The starting design was a 124-residue nanobody directed against a plasmid maintenance system killer protein from Bacilli. All structures and binding effects described here were computed, and none was measured.

Target sequence: MKIYSTTKLLKILRSKELMNKRFGSKRGTLIQRRITEFKAADTLEDIKHLPPQRLHKLTGNRANEFAVNVNENYRIVFYALDVNDEITVNKHKAVSVYIKEVVDYHEA

Starting nanobody: QVQLQESGGGLVQAGGSLRLSCATSTHISSLKILAWFRQAPGKEREFVAVLLTTLNITDYANSVKNRFTISRDNAKNTVYLQMNSLKPEDTAVYYCAASKRIVNYTDGNNFENWGQGTQVTVSS

Folding the sequences together gives this model.
Amino acid sequence: MKIYSTTKLLKILRSKELMNKRFGSKRGTLIQRRITEFKAADTLEDIKHLPPQRLHKLTGNRANEFAVNVNENYRIVFYALDVNDEITVNKHKAVSVYIKEVVDYHEA
Amino acid sequence: QVQLQESGGGLVQAGGSLRLSCATSTHISSLKILAWFRQAPGKEREFVAVLLTTLNITDYANSVKNRFTISRDNAKNTVYLQMNSLKPEDTAVYYCAASKRIVNYTDGNNFENWGQGTQVTVSS
Repeated sequence: MKIYSTTKLLKILRSKELMNKRFGSKRGTLIQRRITEFKAADTLEDIKHLPPQRLHKLTGNRANEFAVNVNENYRIVFYALDVNDEITVNKHKAVSVYIKEVVDYHEA
Repeated sequence: QVQLQESGGGLVQAGGSLRLSCATSTHISSLKILAWFRQAPGKEREFVAVLLTTLNITDYANSVKNRFTISRDNAKNTVYLQMNSLKPEDTAVYYCAASKRIVNYTDGNNFENWGQGTQVTVSS
């Protein structure tokens, strides 16, 4: 899948040095693993709801958003997009992602 | 083809403000991205600001963050760039760009539609 984000977050995600500075070496490695899994997937259906990824849809005012776990404390929050670059909650239609944030579960 | 037309450029003293407009020939909701770029003499075109229409997300180059604001008026098919606290280094031709697809918006080569540009000159 194609991965989009803000200029700030993309700069961090594309640099091992910036990733390690922002998130630490261990957490940065886990974040990069999730990014590699997104890049390798054809659709969001290829990302598992089971550990370690624990793909899930958010609720309430965030009902159009998904998350995957990085570890017990951190997650990647994103929009899933279809072939027309429209927001979808349907995993088999989702062919790209817009990463909103990488956050602590307790601070997000 | 989407037609884009910038207006509102001019000469302003440092510390001043200008508002640029980009009129589109189509409804803004039919475009996924509208962006502002600028090009100073002898420099490459650089990203300034972006609006992702359906996601309702804005983003800015670090050099203009907290000074510039992108906004829209859907009824007028117009996107705005409010430029505050202008500096001589903001002197450039400002371009509006649009895409019907979500793209990596800091690379101007990813945009299929461009306006003609409007000159902004900031005097010290």

Residues are numbered sequentially along each chain, without an antibody numbering scheme. In the nanobody's CDR2, Leu52, Leu55 and Ile57 lay against the target's Tyr98, the last two also touching its Tyr79 and Leu55 reaching its Ile87. Asp59 hydrogen-bonded to the target's Thr7. From CDR1, Lys32 formed a salt bridge with the target's Glu86. In CDR3, Ile102 packed against the target's Tyr4 and Asp85 and made backbone hydrogen bonds to both, while Tyr105 bonded to the backbone of the target's Ser5 and rested on its Thr7. Each variant was built by substituting nanobody residues in the best design so far, the incumbent, and was compared with it.

The first variant combined R101K, I102D and N104D in CDR3. Predicted binding went down sharply, and the complex could not be modelled with confidence. Arg101 and Asn104 had only grazed the target, whereas Ile102 had been well seated. Aspartate at 102 would replace hydrophobic packing with a negative charge beside the target's Asp85, a plausible cause, although it was not tested alone.

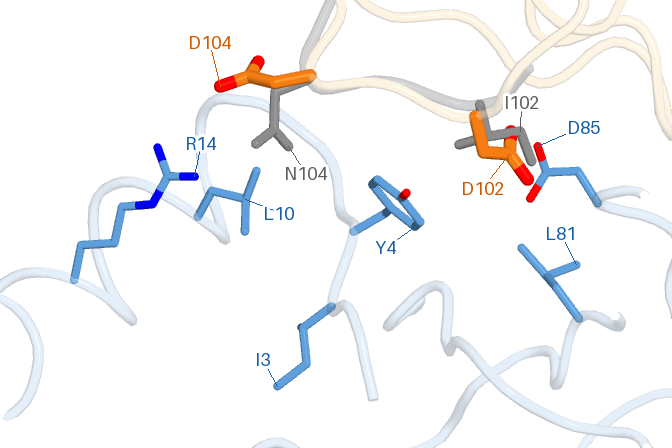
I102D and N104D, laid onto the earlier pose, near the target's Tyr4, Leu10 and Asp85, with old side chains gray, new ones orange and target residues blue. These views use one predicted model apiece and draw its polar contacts as dashes; the text counts only contacts that most of the models share.

For the variant carrying L55Y and N104L, binding was expected to be far weaker than the incumbent's. No reliable pose emerged. Leu55 had fitted against the target's Tyr79, Ile87 and Tyr98, where a longer, rigid ring may have lacked room, but the change at 104 could also have contributed.

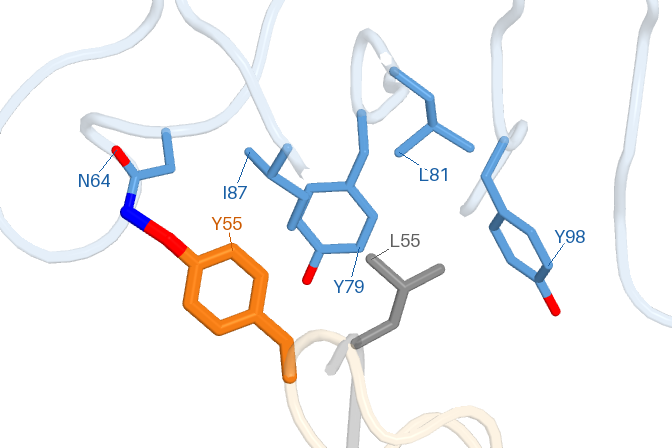
L55Y beside the target's Tyr79, Ile87 and Tyr98.

Once D59E and I102L were made, the predicted interaction was preserved at about the incumbent's level. The longer Glu59 bonded to the backbone of the target's Thr7 and Lys8, and the nanobody's Tyr60 and Asn62 also bonded to Lys8, though its Lys65 came near that like charge. Leu102 kept the packing on the target's Tyr4 and Asp85 but lost the backbone bond to Tyr4. These conservative exchanges gave no net advantage, and the incumbent stayed.

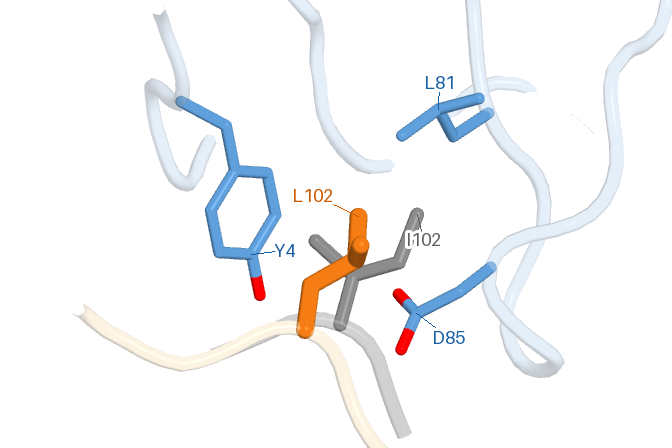
I102L with the target's Tyr4, Leu81 and Asp85.

The pairing of I102M with Y105Q was, by prediction, an affinity-neutral change and was not kept. The flexible, nonpolar Met102 retained isoleucine's contacts and also reached the target's Leu81. Gln105 gave up tyrosine's hydrogen bond and only brushed the target's Ser5, Thr6 and Thr7. A gain at one position may have offset a loss at the other.

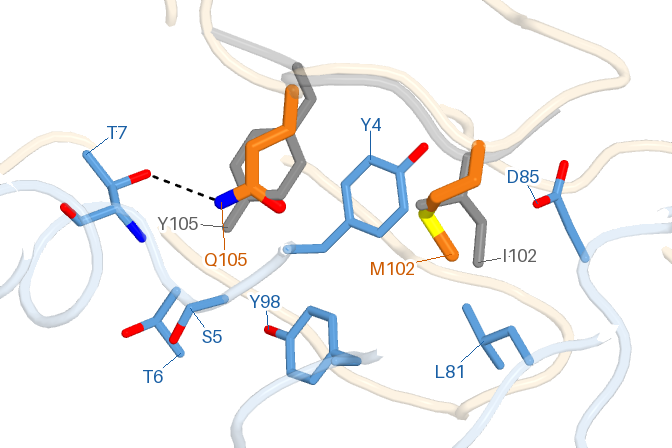
I102M and Y105Q with the target's Tyr4, Ser5, Thr7, Leu81 and Asp85.

The variant with I57V, I102T and N104S was probably a much worse binder, according to the model. It had no dependable pose. Valine and threonine both offer less nonpolar surface than isoleucine, so packing may have thinned at two places together, against the target's Tyr79 and Tyr98 and against its Tyr4.

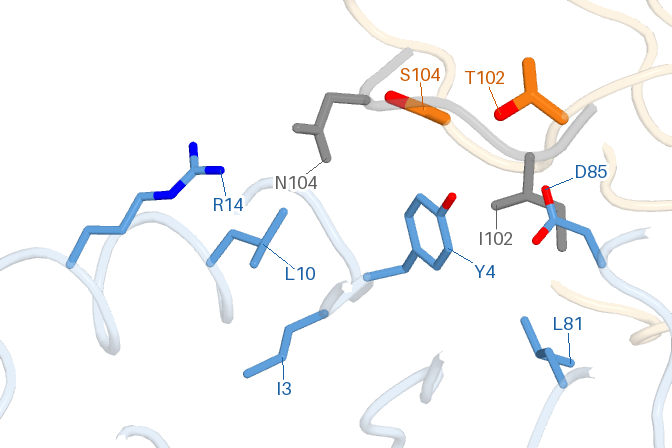
I102T and N104S near the target's Tyr4, Leu10 and Asp85.

Next came L52V, L55F and I102V. Relative to the incumbent, predicted affinity was greatly lowered, and the nanobody's placement became uncertain. All three side chains remained hydrophobic, but two became shorter and the one facing the target's Tyr79, Ile87 and Tyr98 became a ring. Shape evidently mattered as well as hydrophobicity, though no single substitution could be blamed.

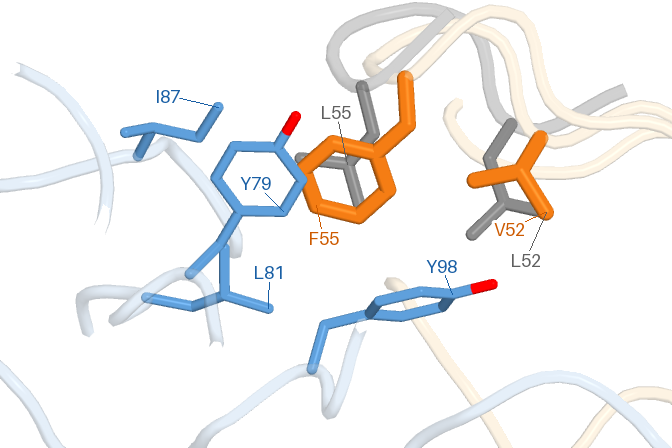
L55F and L52V near the target's Tyr79, Ile87 and Tyr98.

With L55Y and V103E, predicted binding fell steeply. Again there was no trustworthy pose. Val103 had made no lasting contact with the target, so suspicion fell on the loss of Leu55's packing. Every variant with a ring at 55 had fared badly, although always alongside other substitutions.

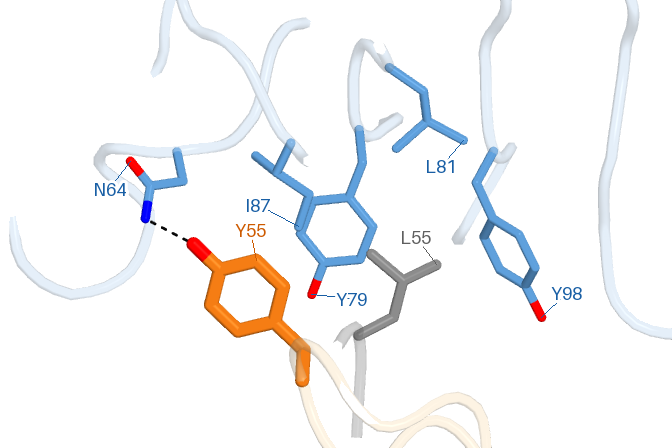
L55Y among the target's Tyr79, Leu81, Ile87 and Tyr98.

For the single substitution T54N in CDR2, binding was expected to be stronger than the incumbent's. Thr54 had merely skimmed the target's loop from Asp85 to Ile87, whereas Asn54 hydrogen-bonded to Glu86. The amide reaches farther than threonine's hydroxyl and is a good donor for an acidic loop, which probably explained the gain. The nanobody's Lys65 also drew near the target's Lys8, without cancelling the benefit. This variant became the incumbent.

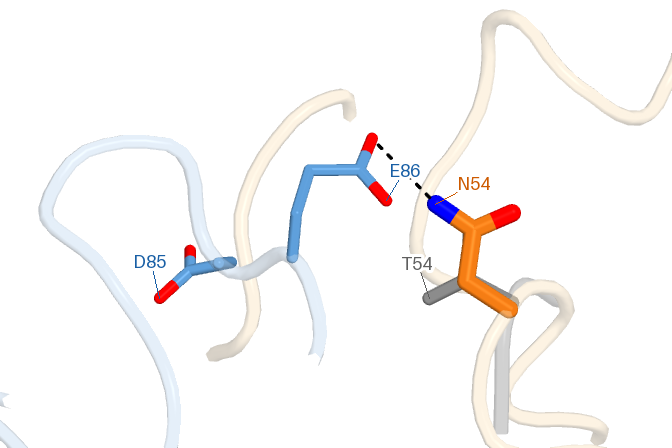
T54N beside the target's Asp85 and Glu86.

Once I57F, D59Q and I102P were introduced, the predicted interaction was severely undermined. With no credible pose, the reasons could only be inferred. Phenylalanine added bulk against the target's Tyr79 and Tyr98, and glutamine removed the carboxylate that had bonded to its Thr7. Proline, which lacks a backbone NH and restricts the chain, could have disrupted the main-chain bond from position 102 to the target's Asp85.

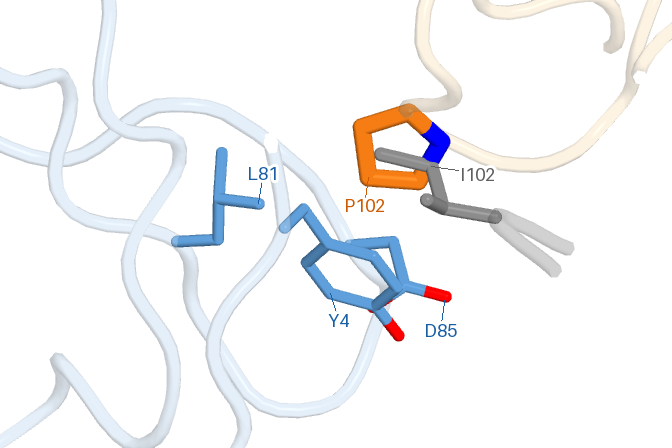
I102P with the target's Tyr4, Leu81 and Asp85.

The combination of N104Y and T106S was predicted to be an affinity-enhancing change. Asn104 had held no consistent contact, but Tyr104 packed on the target's Ile3, Tyr4 and Leu10 and hydrogen-bonded to the Ile3 backbone. Ser106, like the threonine before it, hardly met the target's Thr7. The nanobody's framework residue Phe47 now packed on that threonine, and its Lys65 no longer lay near the target's Lys8. The new ring was the likelier source of the gain, though it was not isolated, and both substitutions were carried forward.

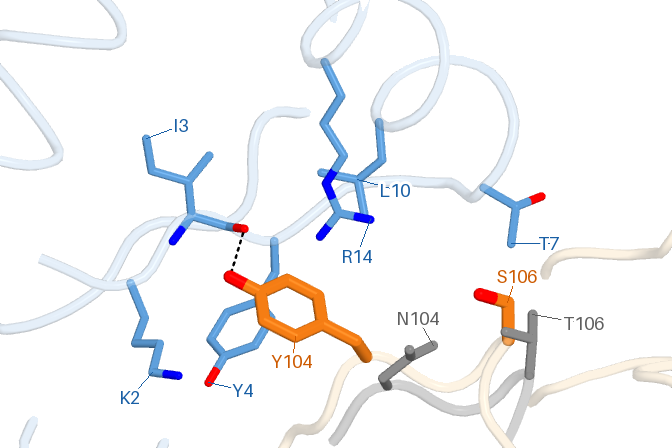
N104Y and T106S with the target's Ile3, Tyr4, Thr7 and Leu10.

The model marked the variant with D59E, R101G and Y105E as probably a far poorer binder. In the incumbent, Arg101 formed a salt bridge with the target's Asp85 and bonded to its Val83 backbone. Glycine lost both links, and Glu105 lost tyrosine's hold on the target's Ser5 and Thr7. The pose shifted, and the nanobody's Ile102 and Tyr104 lost hydrogen bonds too. Glu59 remained engaged and had been tolerated before, which pointed to the CDR3 substitutions.

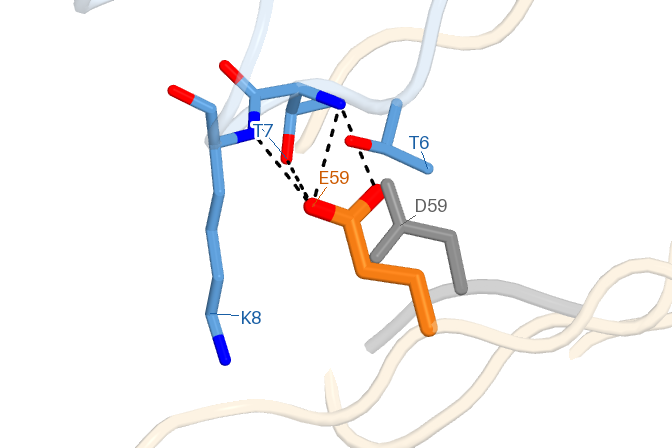
D59E with the target's Thr6, Thr7 and Lys8.

The following variant carried I33L, L52P and V103N. Predicted affinity was raised relative to the incumbent, a result that the substituted residues' own contacts did not explain. Position 33 stayed clear of the target, Pro52 gave up leucine's packing on the target's Tyr98, and position 103 still only grazed its Tyr4. Elsewhere, the nanobody's Asn56 gained a backbone bond to the target's Tyr79, Ile102 reached its Leu81, and Tyr105 bonded to its Tyr98, while Ile57 left Tyr79. The loops may have settled into a better fit, and all three substitutions entered the incumbent.

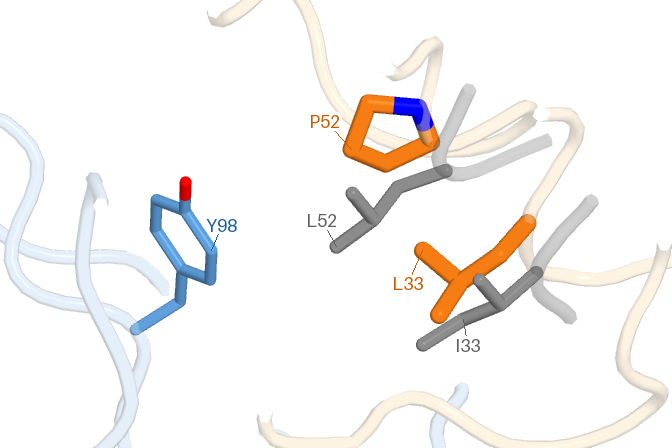
L52P and I33L, shown with the target's Tyr98.

With L34V, N54Q and E112K, predicted binding stayed about where it was, and so the incumbent stood. Positions 34 and 112 lay away from the target. Asn54, by then bonded to the backbone of the target's Asp85, gave way to a glutamine that only skimmed Glu86 and Ile87. The nanobody's Tyr104 gained packing on the target's Lys2, perhaps compensating for the lost bond.

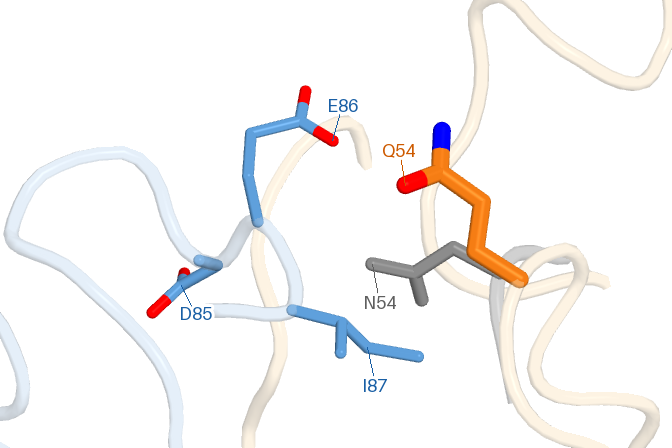
N54Q beside the target's Asp85, Glu86 and Ile87.

For R101K, Y105W and S106R together, binding was expected to be much weaker than the incumbent's. The model found no convincing pose. Lysine kept the charge at 101 but not the guanidinium group suited to bonding with both Asp85 and the Val83 backbone of the target. Tryptophan lacked tyrosine's hydroxyl, and Arg106 brought bulk and positive charge toward the target's Thr7 and Lys8. Any of these could have contributed.

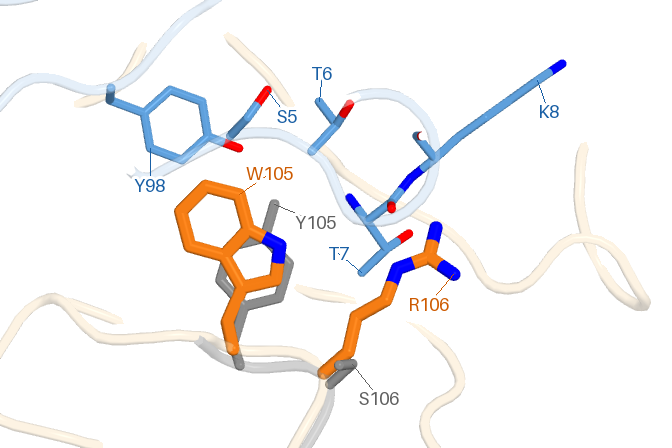
Y105W and S106R, laid onto the earlier pose, near the target's Ser5, Thr7, Lys8 and Tyr98.

Once N56K, I57V and Y105K were made, the predicted interaction was greatly weakened. Lys56 kept the backbone bond to the target's Tyr79, and Val57 still packed on its Tyr98 and Lys100. Lys105, however, lost all of tyrosine's contacts with the target's Ser5, Thr7 and Tyr98. The pose moved, and the nanobody's Arg101 and Tyr104 lost their polar links, suggesting that Tyr105 helped to position CDR3 in this incumbent.

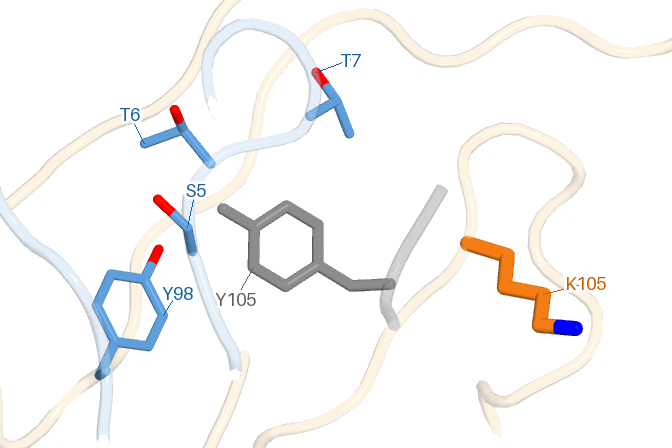
Y105K with the target's Ser5, Thr7 and Tyr98.

The set of I57V, Y104W and Y105I was computed to be a strongly affinity-reducing change. Val57 again kept its packing. Trp104 lost the bond to the target's Ile3 backbone and the packing on its Tyr4 and Leu10, Ile105 made no stable contact, and the nanobody's Phe47 left the target's Thr7. Nonpolar bulk apparently could not replace two rings that each carried a hydroxyl.

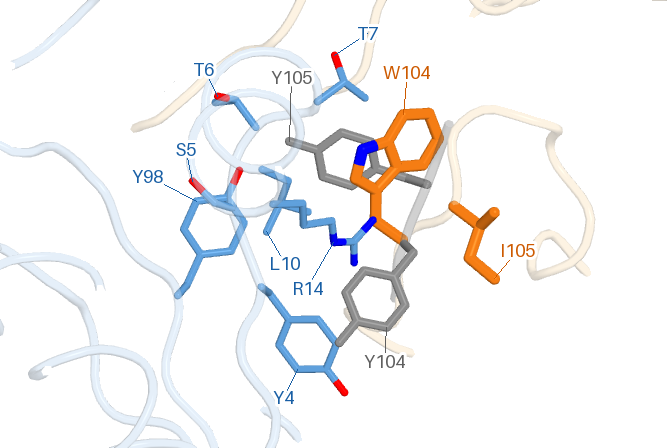
Y104W and Y105I near the target's Tyr4, Ser5, Thr7, Leu10 and Tyr98.

The variant with L55I, D59T and R101L was predicted to be a far worse binder. It could not be placed reliably on the target. Isoleucine moved the branch point at a well-packed position, threonine removed the carboxylate facing the target's Thr7, and leucine could not form a salt bridge with its Asp85. Three established contacts were altered at once, and their shares could not be separated.

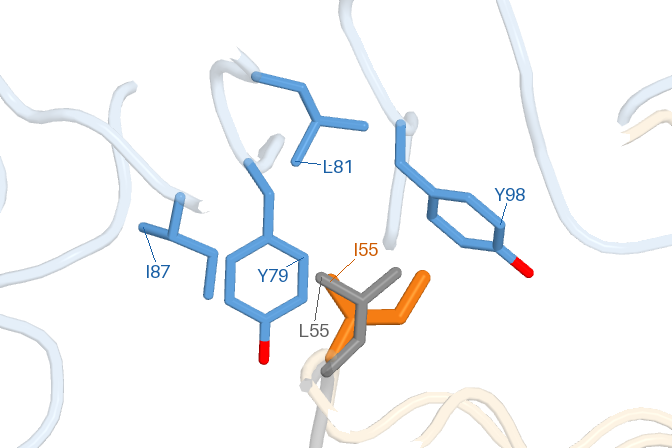
L55I, laid onto the earlier pose, with the target's Tyr79, Ile87 and Tyr98.

The best design overall carried I33L, L52P, T54N, V103N, N104Y and T106S. It had a confidently modelled interface and was predicted to bind far better than the starting nanobody.

Final nanobody: QVQLQESGGGLVQAGGSLRLSCATSTHISSLKLLAWFRQAPGKEREFVAVLPTNLNITDYANSVKNRFTISRDNAKNTVYLQMNSLKPEDTAVYYCAASKRINYYSDGNNFENWGQGTQVTVSS

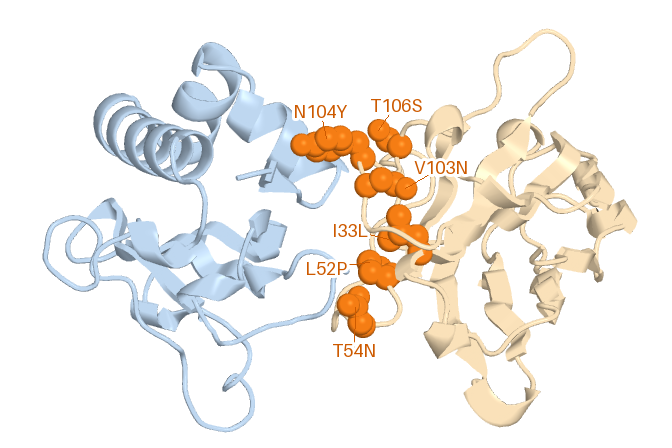
The final complex, with the target pale blue, the nanobody pale orange and the side chains that differ from the start as orange spheres.

Taken together, the predictions favored a binder that covered the target's exposed tyrosines with well-fitted nonpolar side chains and bonded to the neighboring loops and backbone. In CDR2, this meant leucine at 55 against the target's Tyr79, Ile87 and Tyr98, isoleucine at 57, and an acidic residue at 59 for the target's Thr7. The target's acidic Asp85 and Glu86 were best met by the nanobody's Lys32, Arg101 and Asn54. In CDR3, position 102 suited isoleucine, with leucine or methionine tolerated. Tyrosine was favored at 104, for the target's Ile3, Tyr4 and Leu10, and at 105, for its Ser5, Thr7 and Tyr98, although glutamine at 105 was tolerated in an early variant.

The predictions argued against rings at 55, short or acidic side chains or proline at 102, loss of Arg101, and charged or purely nonpolar replacements for Tyr105. These warnings came from combined substitutions, so they applied less certainly to any one alone. The gains came from variants that changed weakly engaged or peripheral positions and left the central contacts in place.